# Nanobody recognition of the cell division protein SepF

The target is cell division protein SepF from Thermogymnomonas acidicola.

Target sequence: MPLFRRRGQEESQREPRRFIDLNDVKVEDEEERPVSYVRVAEVRRTDDLGRVRDLVHSGNIVIVDCTLVSSDEVVLKRIMDEMRIISRDANGDVAGLSKSLFVLTPQGIKIDRNKIRSQV

Starting nanobody, numbered sequentially along the chain: EVQLQASGGGLVQAGGSLRLSCAASGSVSGILSWAWYRQSPGKERELVAKSSDGSTYYADSVKGRFTISNDAAKNTVDLQMNSLKPEDTAVYYCNADVFFLDDLDFEIRNVWGQGTQVTVSS

Structure prediction before any mutation:
Amino acid sequence: MPLFRRRGQEESQREPRRFIDLNDVKVEDEEERPVSYVRVAEVRRTDDLGRVRDLVHSGNIVIVDCTLVSSDEVVLKRIMDEMRIISRDANGDVAGLSKSLFVLTPQGIKIDRNKIRSQV
Amino acid sequence: EVQLQASGGGLVQAGGSLRLSCAASGSVSGILSWAWYRQSPGKERELVAKSSDGSTYYADSVKGRFTISNDAAKNTVDLQMNSLKPEDTAVYYCNADVFFLDDLDFEIRNVWGQGTQVTVSS
Repeated sequence: MPLFRRRGQEESQREPRRFIDLNDVKVEDEEERPVSYVRVAEVRRTDDLGRVRDLVHSGNIVIVDCTLVSSDEVVLKRIMDEMRIISRDANGDVAGLSKSLFVLTPQGIKIDRNKIRSQV
Repeated sequence: EVQLQASGGGLVQAGGSLRLSCAASGSVSGILSWAWYRQSPGKERELVAKSSDGSTYYADSVKGRFTISNDAAKNTVDLQMNSLKPEDTAVYYCNADVFFLDDLDFEIRNVWGQGTQVTVSS
């Protein structure tokens, strides 16, 4: 039925085209393929990680930017501990790029620890 | 495998000054805080001064006499000790919270240096 309606633009809605051009697939079918995002979150305290947790559990990659607190060892340690809990609970992964930047991934996406190095 | 090396201790007369220095060597991805502790015989180790996130702390017994400062480029911390008193006699230890990044695995470790003796004579 939906394919029939997509062909109705040419003539009428009742003639389905057997030579279906895949470019004619309508947006409704494409919306059944949800898009995961890479999100960036500024985090200054553990309370800010509640939303990060929700995003990771929903299948998104979240980059955590702790720049404003990256020299506060107490706060940074609490943030780091919470990020590990989020990663474990989501069955995802967590990695550090620097003392101020971290990446959390959802289930199904792992972080490869082998850096691709610049050629010198 | 960070190592902290403290130096600058010695014998000084009351009213004198000493400057302690501590350098971090090895694989350091960042130092989050520096601290100086001291321990007199028969007493527990006590925090003397701490530098973290642009803030400093001093024990009441040393306020106005001691100054902690660090050099991030050299990974060093100093303790300038002025107007020394016999009660300042102790072994002094530097301490740091160090951020480690090994590939993409991260952690914070608290690391201690070897002690350096400060003796203040009457």

All structures here are computer models, and every effect on binding is predicted from them rather than measured.

## CDR3 and its neighbours

In simulations of the complex, the D103E, D105E, E107G variant is predicted to bind far less favorably than the starting design, which is the first baseline. In the baseline's CDR3 loop, Asp105 forms a salt bridge with target Arg113, while binder Asp103 and Glu107 only graze the surface. The variant has no reliable placement on SepF. Longer acidic side chains may fit poorly, or glycine may loosen the loop.

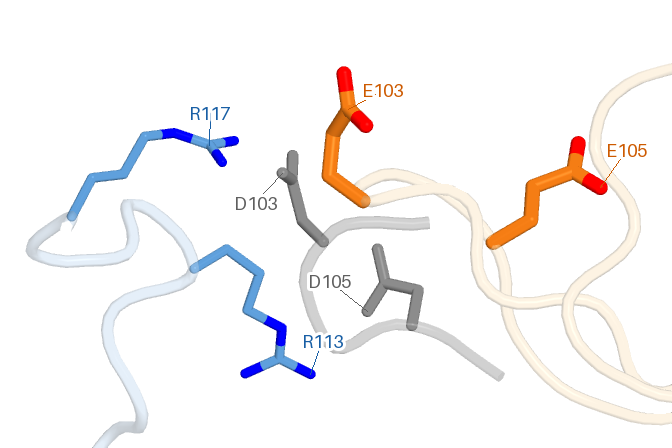
D103E and D105E near target Arg113 and Arg117, overlaid on the baseline pose, with old side chains gray, new ones orange and target residues blue. These views use one predicted model apiece and draw its polar contacts as dashes; the description keeps to bonds found in a majority of the models.

With L32S, F106W and I108T, the baseline is expected to remain much the better binder. Binder Leu32 rests against target Glu73 and Leu76, and binder Ile108 against target Leu76, Lys77 and Met80. Binder Phe106 nestles among target Met80, Arg84, Val94, Ala95, Gly96 and Phe102. No dependable complex emerges, perhaps because serine and threonine give up nonpolar surface while tryptophan crowds its site.

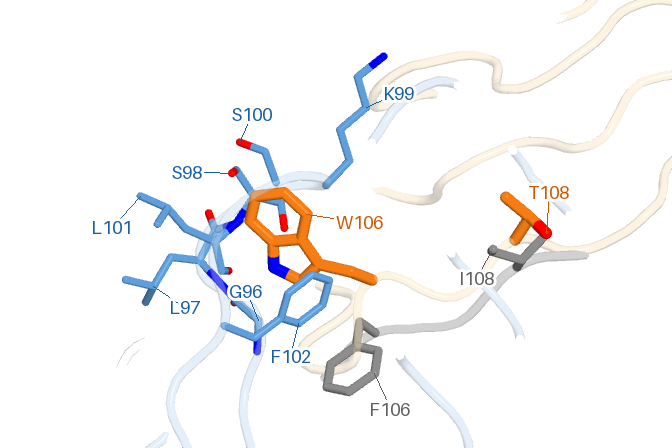
F106W and I108T overlaid on the baseline pose, beside target residues Gly96 through Phe102.

Relative to the baseline, L101T, L104R and I108V make the nanobody a far poorer predicted binder, with an uncertain orientation. Binder Leu101 normally covers target Gly96 and Leu97. Binder Leu104 touches target Ala95 and Arg113 and makes a backbone-to-backbone hydrogen bond with target Gly96. An arginine here could repel Arg113, and the other two mutations trim hydrophobic side chains.

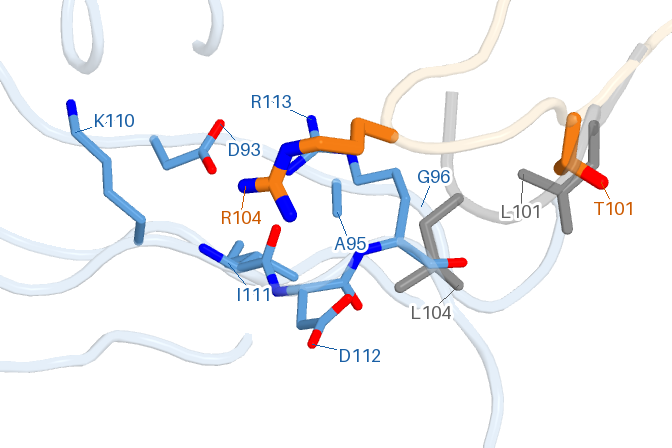
L104R and L101T overlaid on the baseline pose, near target Ala95, Gly96 and Arg113.

For S52N with L104Q, the computed effect on binding is strongly unfavorable. In the baseline, binder Ser52 hydrogen-bonds to target Glu73 and binder Leu104 lies along a target strand. Asparagine changes the reach of the first and glutamine makes the second polar, but without a trustworthy model of the variant, neither can be singled out.

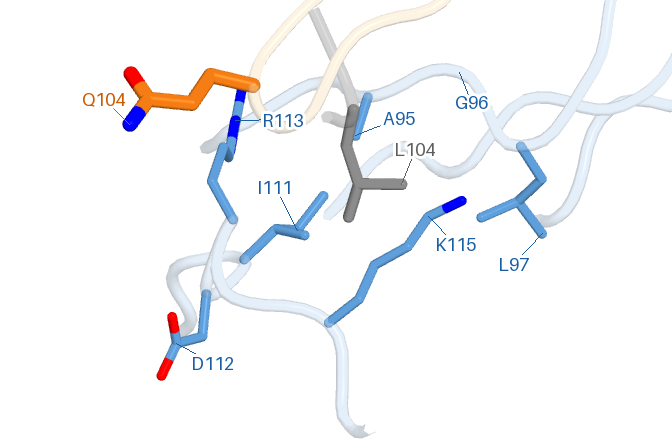
L104Q overlaid on the baseline pose, near target Ala95, Gly96 and Arg113.

If K50R, F99Y and D103L were made, predicted binding would be severely compromised. Binder Lys50 forms a salt bridge with target Glu73, binder Phe99 sits against target Met80, Ser98, Lys99 and Phe102, and binder Asp103 is peripheral. The variant's contacts are unresolved, though one possible cost is burying tyrosine's hydroxyl beside methionine and phenylalanine.

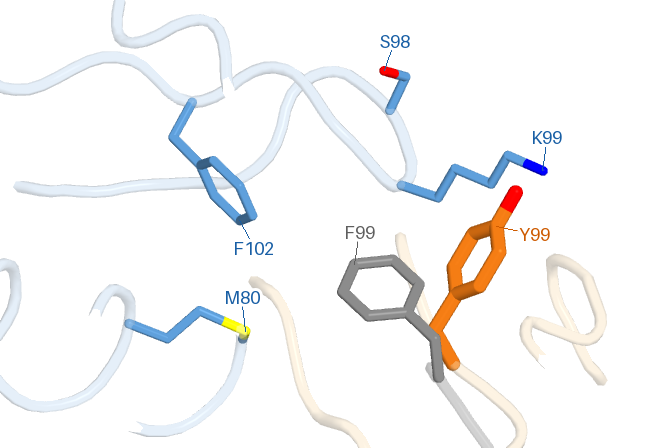
F99Y with target Met80, Ser98, Lys99 and Phe102.

## The rim and the target strand

In simulations, the S29D, S55R variant is predicted to bind more favorably than the baseline. Neither binder serine has a steady contact. Afterwards, binder Asp29 just brushes target Lys99, and binder Arg55 still has no regular partner. Longer-range charge attraction may help, but the contacts do not explain the gain. Both mutations enter the baseline.

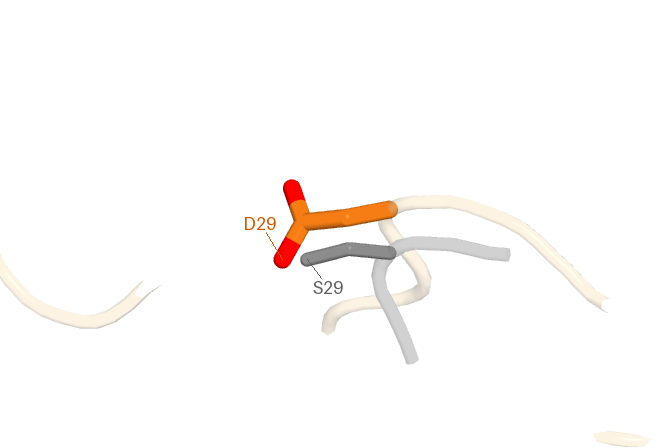
S29D, with no target residue near enough to draw.

If K50T and L101I go ahead, the baseline is predicted to stay the better binder. Binder Thr50 loses the lysine's salt bridge to target Glu73, which also trades its hydrogen bond from binder Ser52 for one from binder Ser33. Binder Ile101 contacts target Leu97 and Ser98, where leucine covered Gly96 and Leu97. Either the lost charge or the altered branching could be responsible.

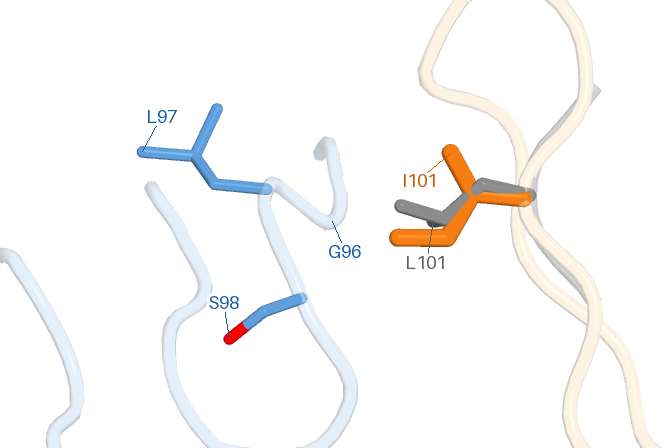
L101I with target Gly96, Leu97 and Ser98.

Compared with the baseline, D29N, L32Y and D105F yield a much poorer predicted binder that finds no convincing position. The mutations remove the acid near target Lys99 and the acid paired with target Arg113. They also put a bulky ring where binder Leu32 meets target Glu73 and Leu76, so both charge and fit may suffer.

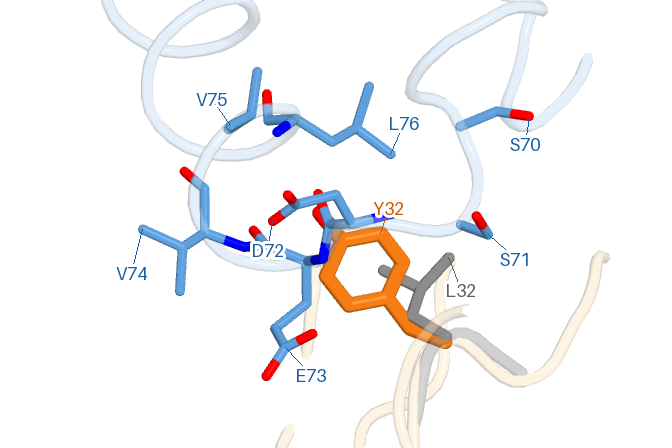
L32Y overlaid on the baseline pose, beside target residues Ser70 through Leu76.

The modelled effect of D103N, L104I and F106L is strongly unfavorable, and the bound arrangement becomes uncertain. In the baseline, binder Asp103 and Leu104 both lean on target Arg113. Isoleucine branches next to the backbone that bonds to target Gly96, and leucine lacks the flat ring that meets target Met80 and Phe102. Hydrophobicity alone may be insufficient here.

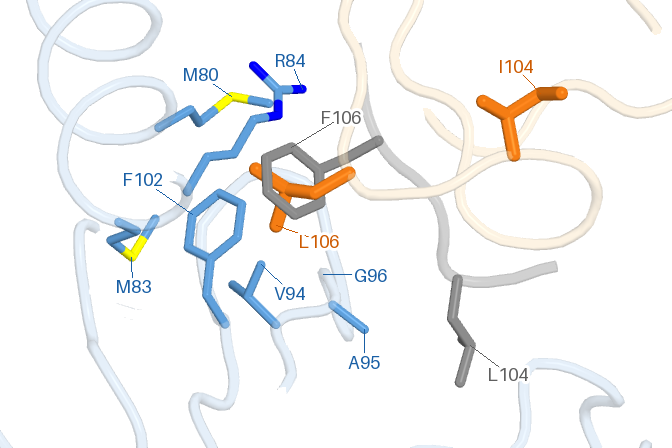
F106L and L104I with target Met80, Arg84, Gly96 and Phe102.

## Around target Glu73 and Met80

With D97H, D102E and D103N, binding is expected to improve. Binder Asp97 holds a negative charge close to target Glu73, whereas His97 hydrogen-bonds to it. Glu73 also gains a hydrogen bond from binder Ser33 and loses its links to binder Lys50 and Ser52, so the lysine's salt bridge appears dispensable. Binder residue 102 has no steady contact in either form, and binder Asn103 touches target Arg113 more lightly than aspartate does. Relief of repulsion is a plausible explanation, although D97H is not tested alone. All three mutations are carried forward.

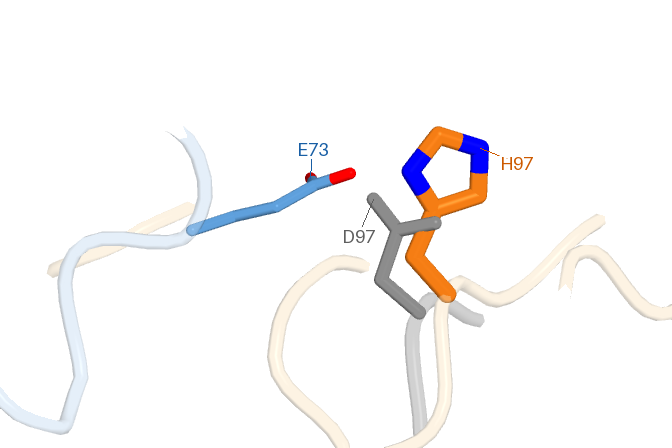
D97H with target Glu73.

In simulations, the F99W, L101K, L104I variant is predicted to bind far less favorably than this new baseline and has no well-defined pose. Tryptophan may be too large for the site of binder Phe99 beside target Met80 and Phe102. Lysine brings charge to a nonpolar contact with target Leu97, and isoleucine may again disturb backbone pairing with target Gly96.

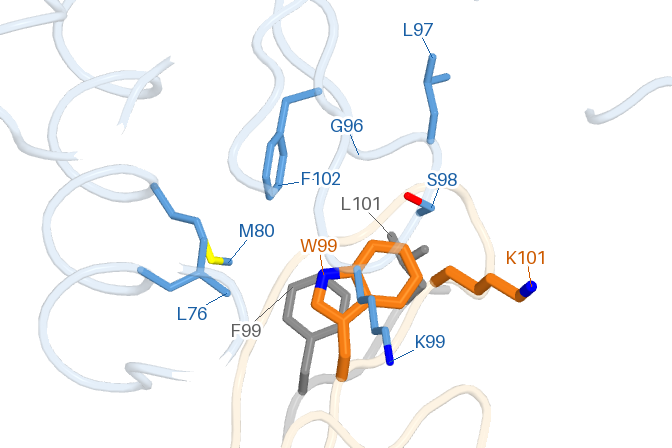
F99W and L101K with target Met80, Leu97, Lys99 and Phe102.

Should L104E, F106I and I108D go ahead, the baseline is predicted to be the better binder by far. Acids replace binder Leu104 and Ile108, which lie against target Arg113 and against target Lys77 and Met80, respectively. The ring of binder Phe106 is also lost. No credible complex results, suggesting that nearby positive charges cannot make up for lost packing.

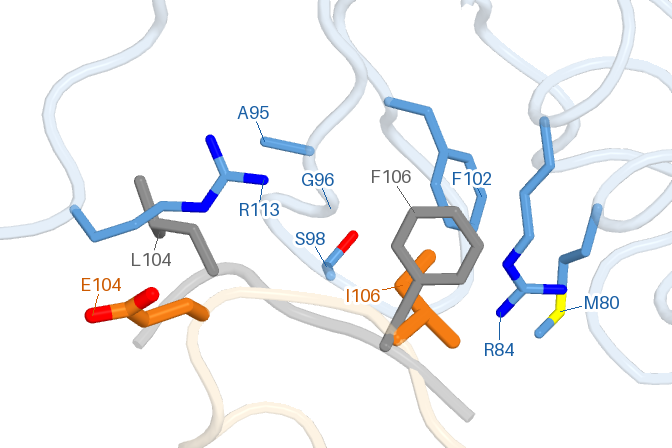
F106I and L104E overlaid on the baseline pose, near target Met80, Phe102 and Arg113.

Relative to the baseline, L32K, S33Y and F106S make a far poorer predicted binder, which the models cannot place reliably. Lysine puts a charge beside target Leu76, and tyrosine replaces a compact hydrogen-bond donor to target Glu73. Serine would presumably leave most of binder Phe106's site empty.

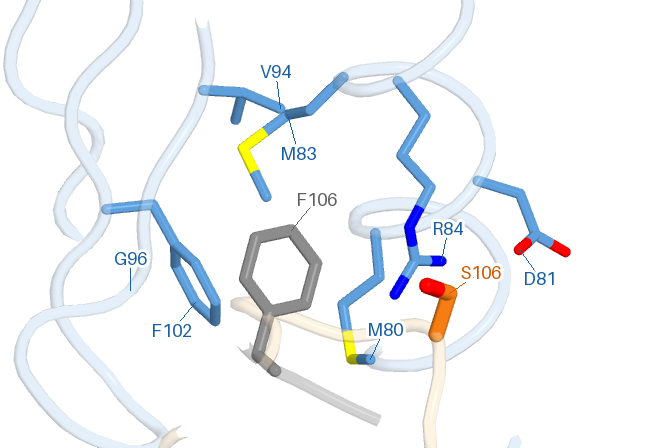
F106S overlaid on the baseline pose, with target Met80, Arg84, Val94 and Phe102.

## Positions beside the contact surface

For W34M, Y57T and F100V, the predicted effect on binding is favorable. None of these binder positions steadily touches SepF before or after, so the contacts offer no explanation. Smaller side chains might let the loops settle differently. The baseline takes on all three.

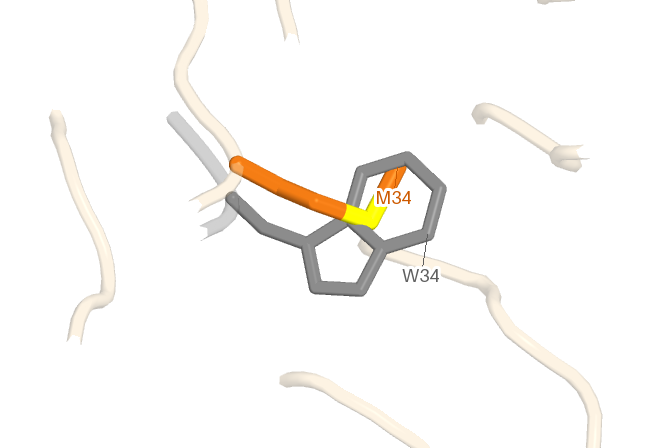
W34M, with no target residue within drawing distance.

## Backbone contacts and loop edges

If L101Q, L104Y and F106P were made, modelled binding would be compromised. Binder Gln101 exchanges leucine's packing for a hydrogen bond to the backbone of target Leu97. Binder Tyr104 keeps the backbone bond to target Gly96 and spreads over target Leu97, Arg113 and Lys115. Binder Pro106 retains a backbone hydrogen bond to target Arg84, but its packing shrinks to target Gly96 and Phe102. The new contacts apparently fail to repay those lost.

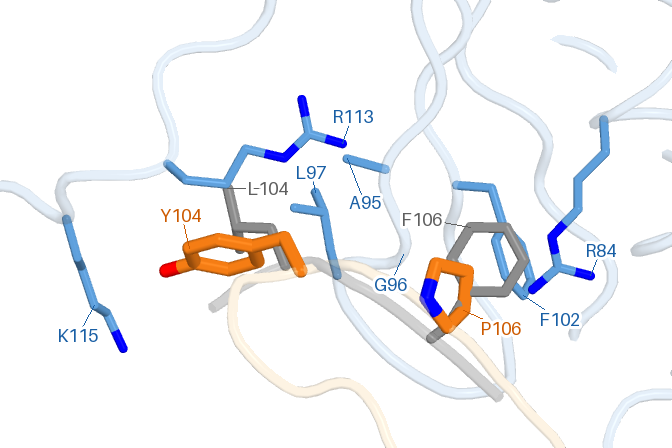
F106P and L104Y with target Arg84, Gly96, Phe102, Arg113 and Lys115.

In simulations, the G30S, D53G, H97N variant is predicted to bind about as favorably as the baseline, which is retained. Binder Asn97 preserves histidine's hydrogen bond to target Glu73. Binder Gly53 gives up a hydrogen bond to target Ser71 and most local packing, but removes a like charge beside target Asp72. Binder Ser30 loses a faint contact with target Lys99, while binder Asp29 gains a backbone hydrogen bond to it. These changes may cancel.

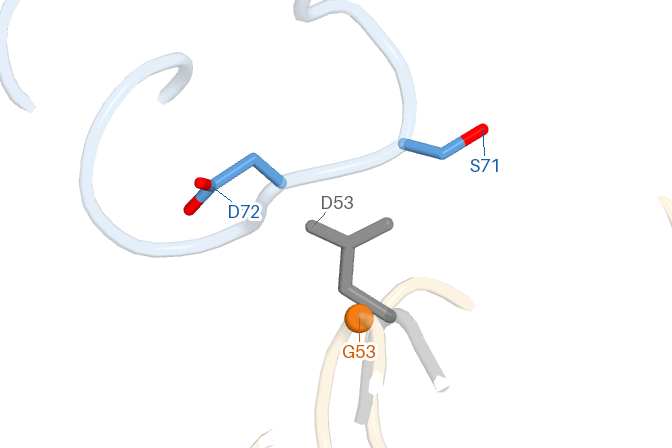
D53G with target Ser71 and Asp72.

With D29Y, L101V and N103G, the baseline is expected to remain far ahead. Binder Tyr29 rests on target Ser98, replacing the acid near target Lys99. The shorter binder Val101 loses target Leu97 and only skims Gly96 and Ser98, while binder Gly103 scarcely reaches target Arg113. Thinner CDR3 packing is a possible cause.

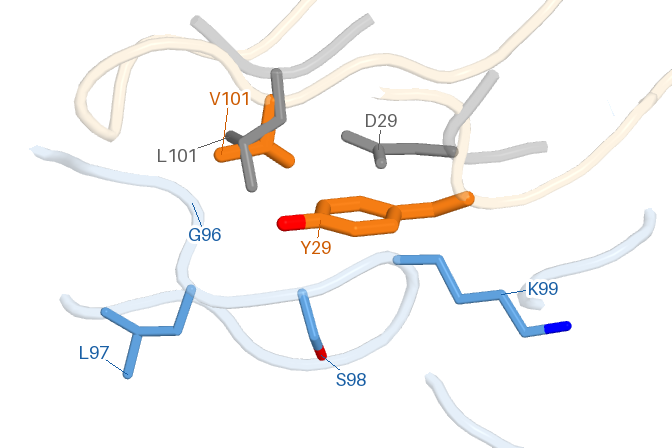
L101V and D29Y with target residues Gly96 through Lys99.

## The assembled interface

The best design carries S29D, W34M, S55R, Y57T, D97H, F100V, D102E and D103N and is predicted to bind far better than the start. Its confidently modelled interface includes a salt bridge from binder Arg55 to target Asp72, which is not seen when that arginine first appears.

Final sequence: EVQLQASGGGLVQAGGSLRLSCAASGSVDGILSMAWYRQSPGKERELVAKSSDGRTTYADSVKGRFTISNDAAKNTVDLQMNSLKPEDTAVYYCNAHVFVLENLDFEIRNVWGQGTQVTVSS

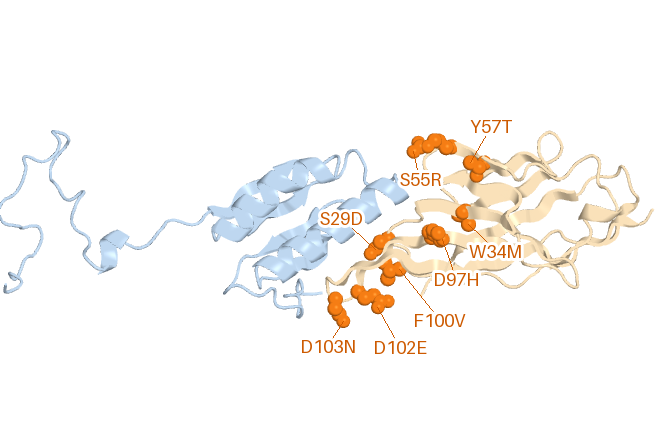
The final complex, with the target pale blue, the binder pale orange and side chains that differ from the start as orange spheres.

The predictions favor a hydrophobic CDR3 spanning the target's Met80 helix and Gly96 strand: aromatic Phe99 and Phe106 and aliphatic Leu101, Leu104 and Ile108 on the binder, with backbone hydrogen bonds to target Gly96 and Arg84. They also favor keeping binder Leu32 against target Leu76 and binder Asp105 paired with target Arg113. Every variant altering these binder positions fares worse, although each contains several mutations, so individual costs are unknown.

Near the target's acidic Asp72 and Glu73, the models prefer hydrogen-bond donors or positive charge on the binder: histidine or perhaps asparagine at 97, serine at 33 and arginine at 55. They argue against placing an acid at binder position 97, and against resizing, rebranching or charging the hydrophobic core. The predicted gains all come from changes around that core.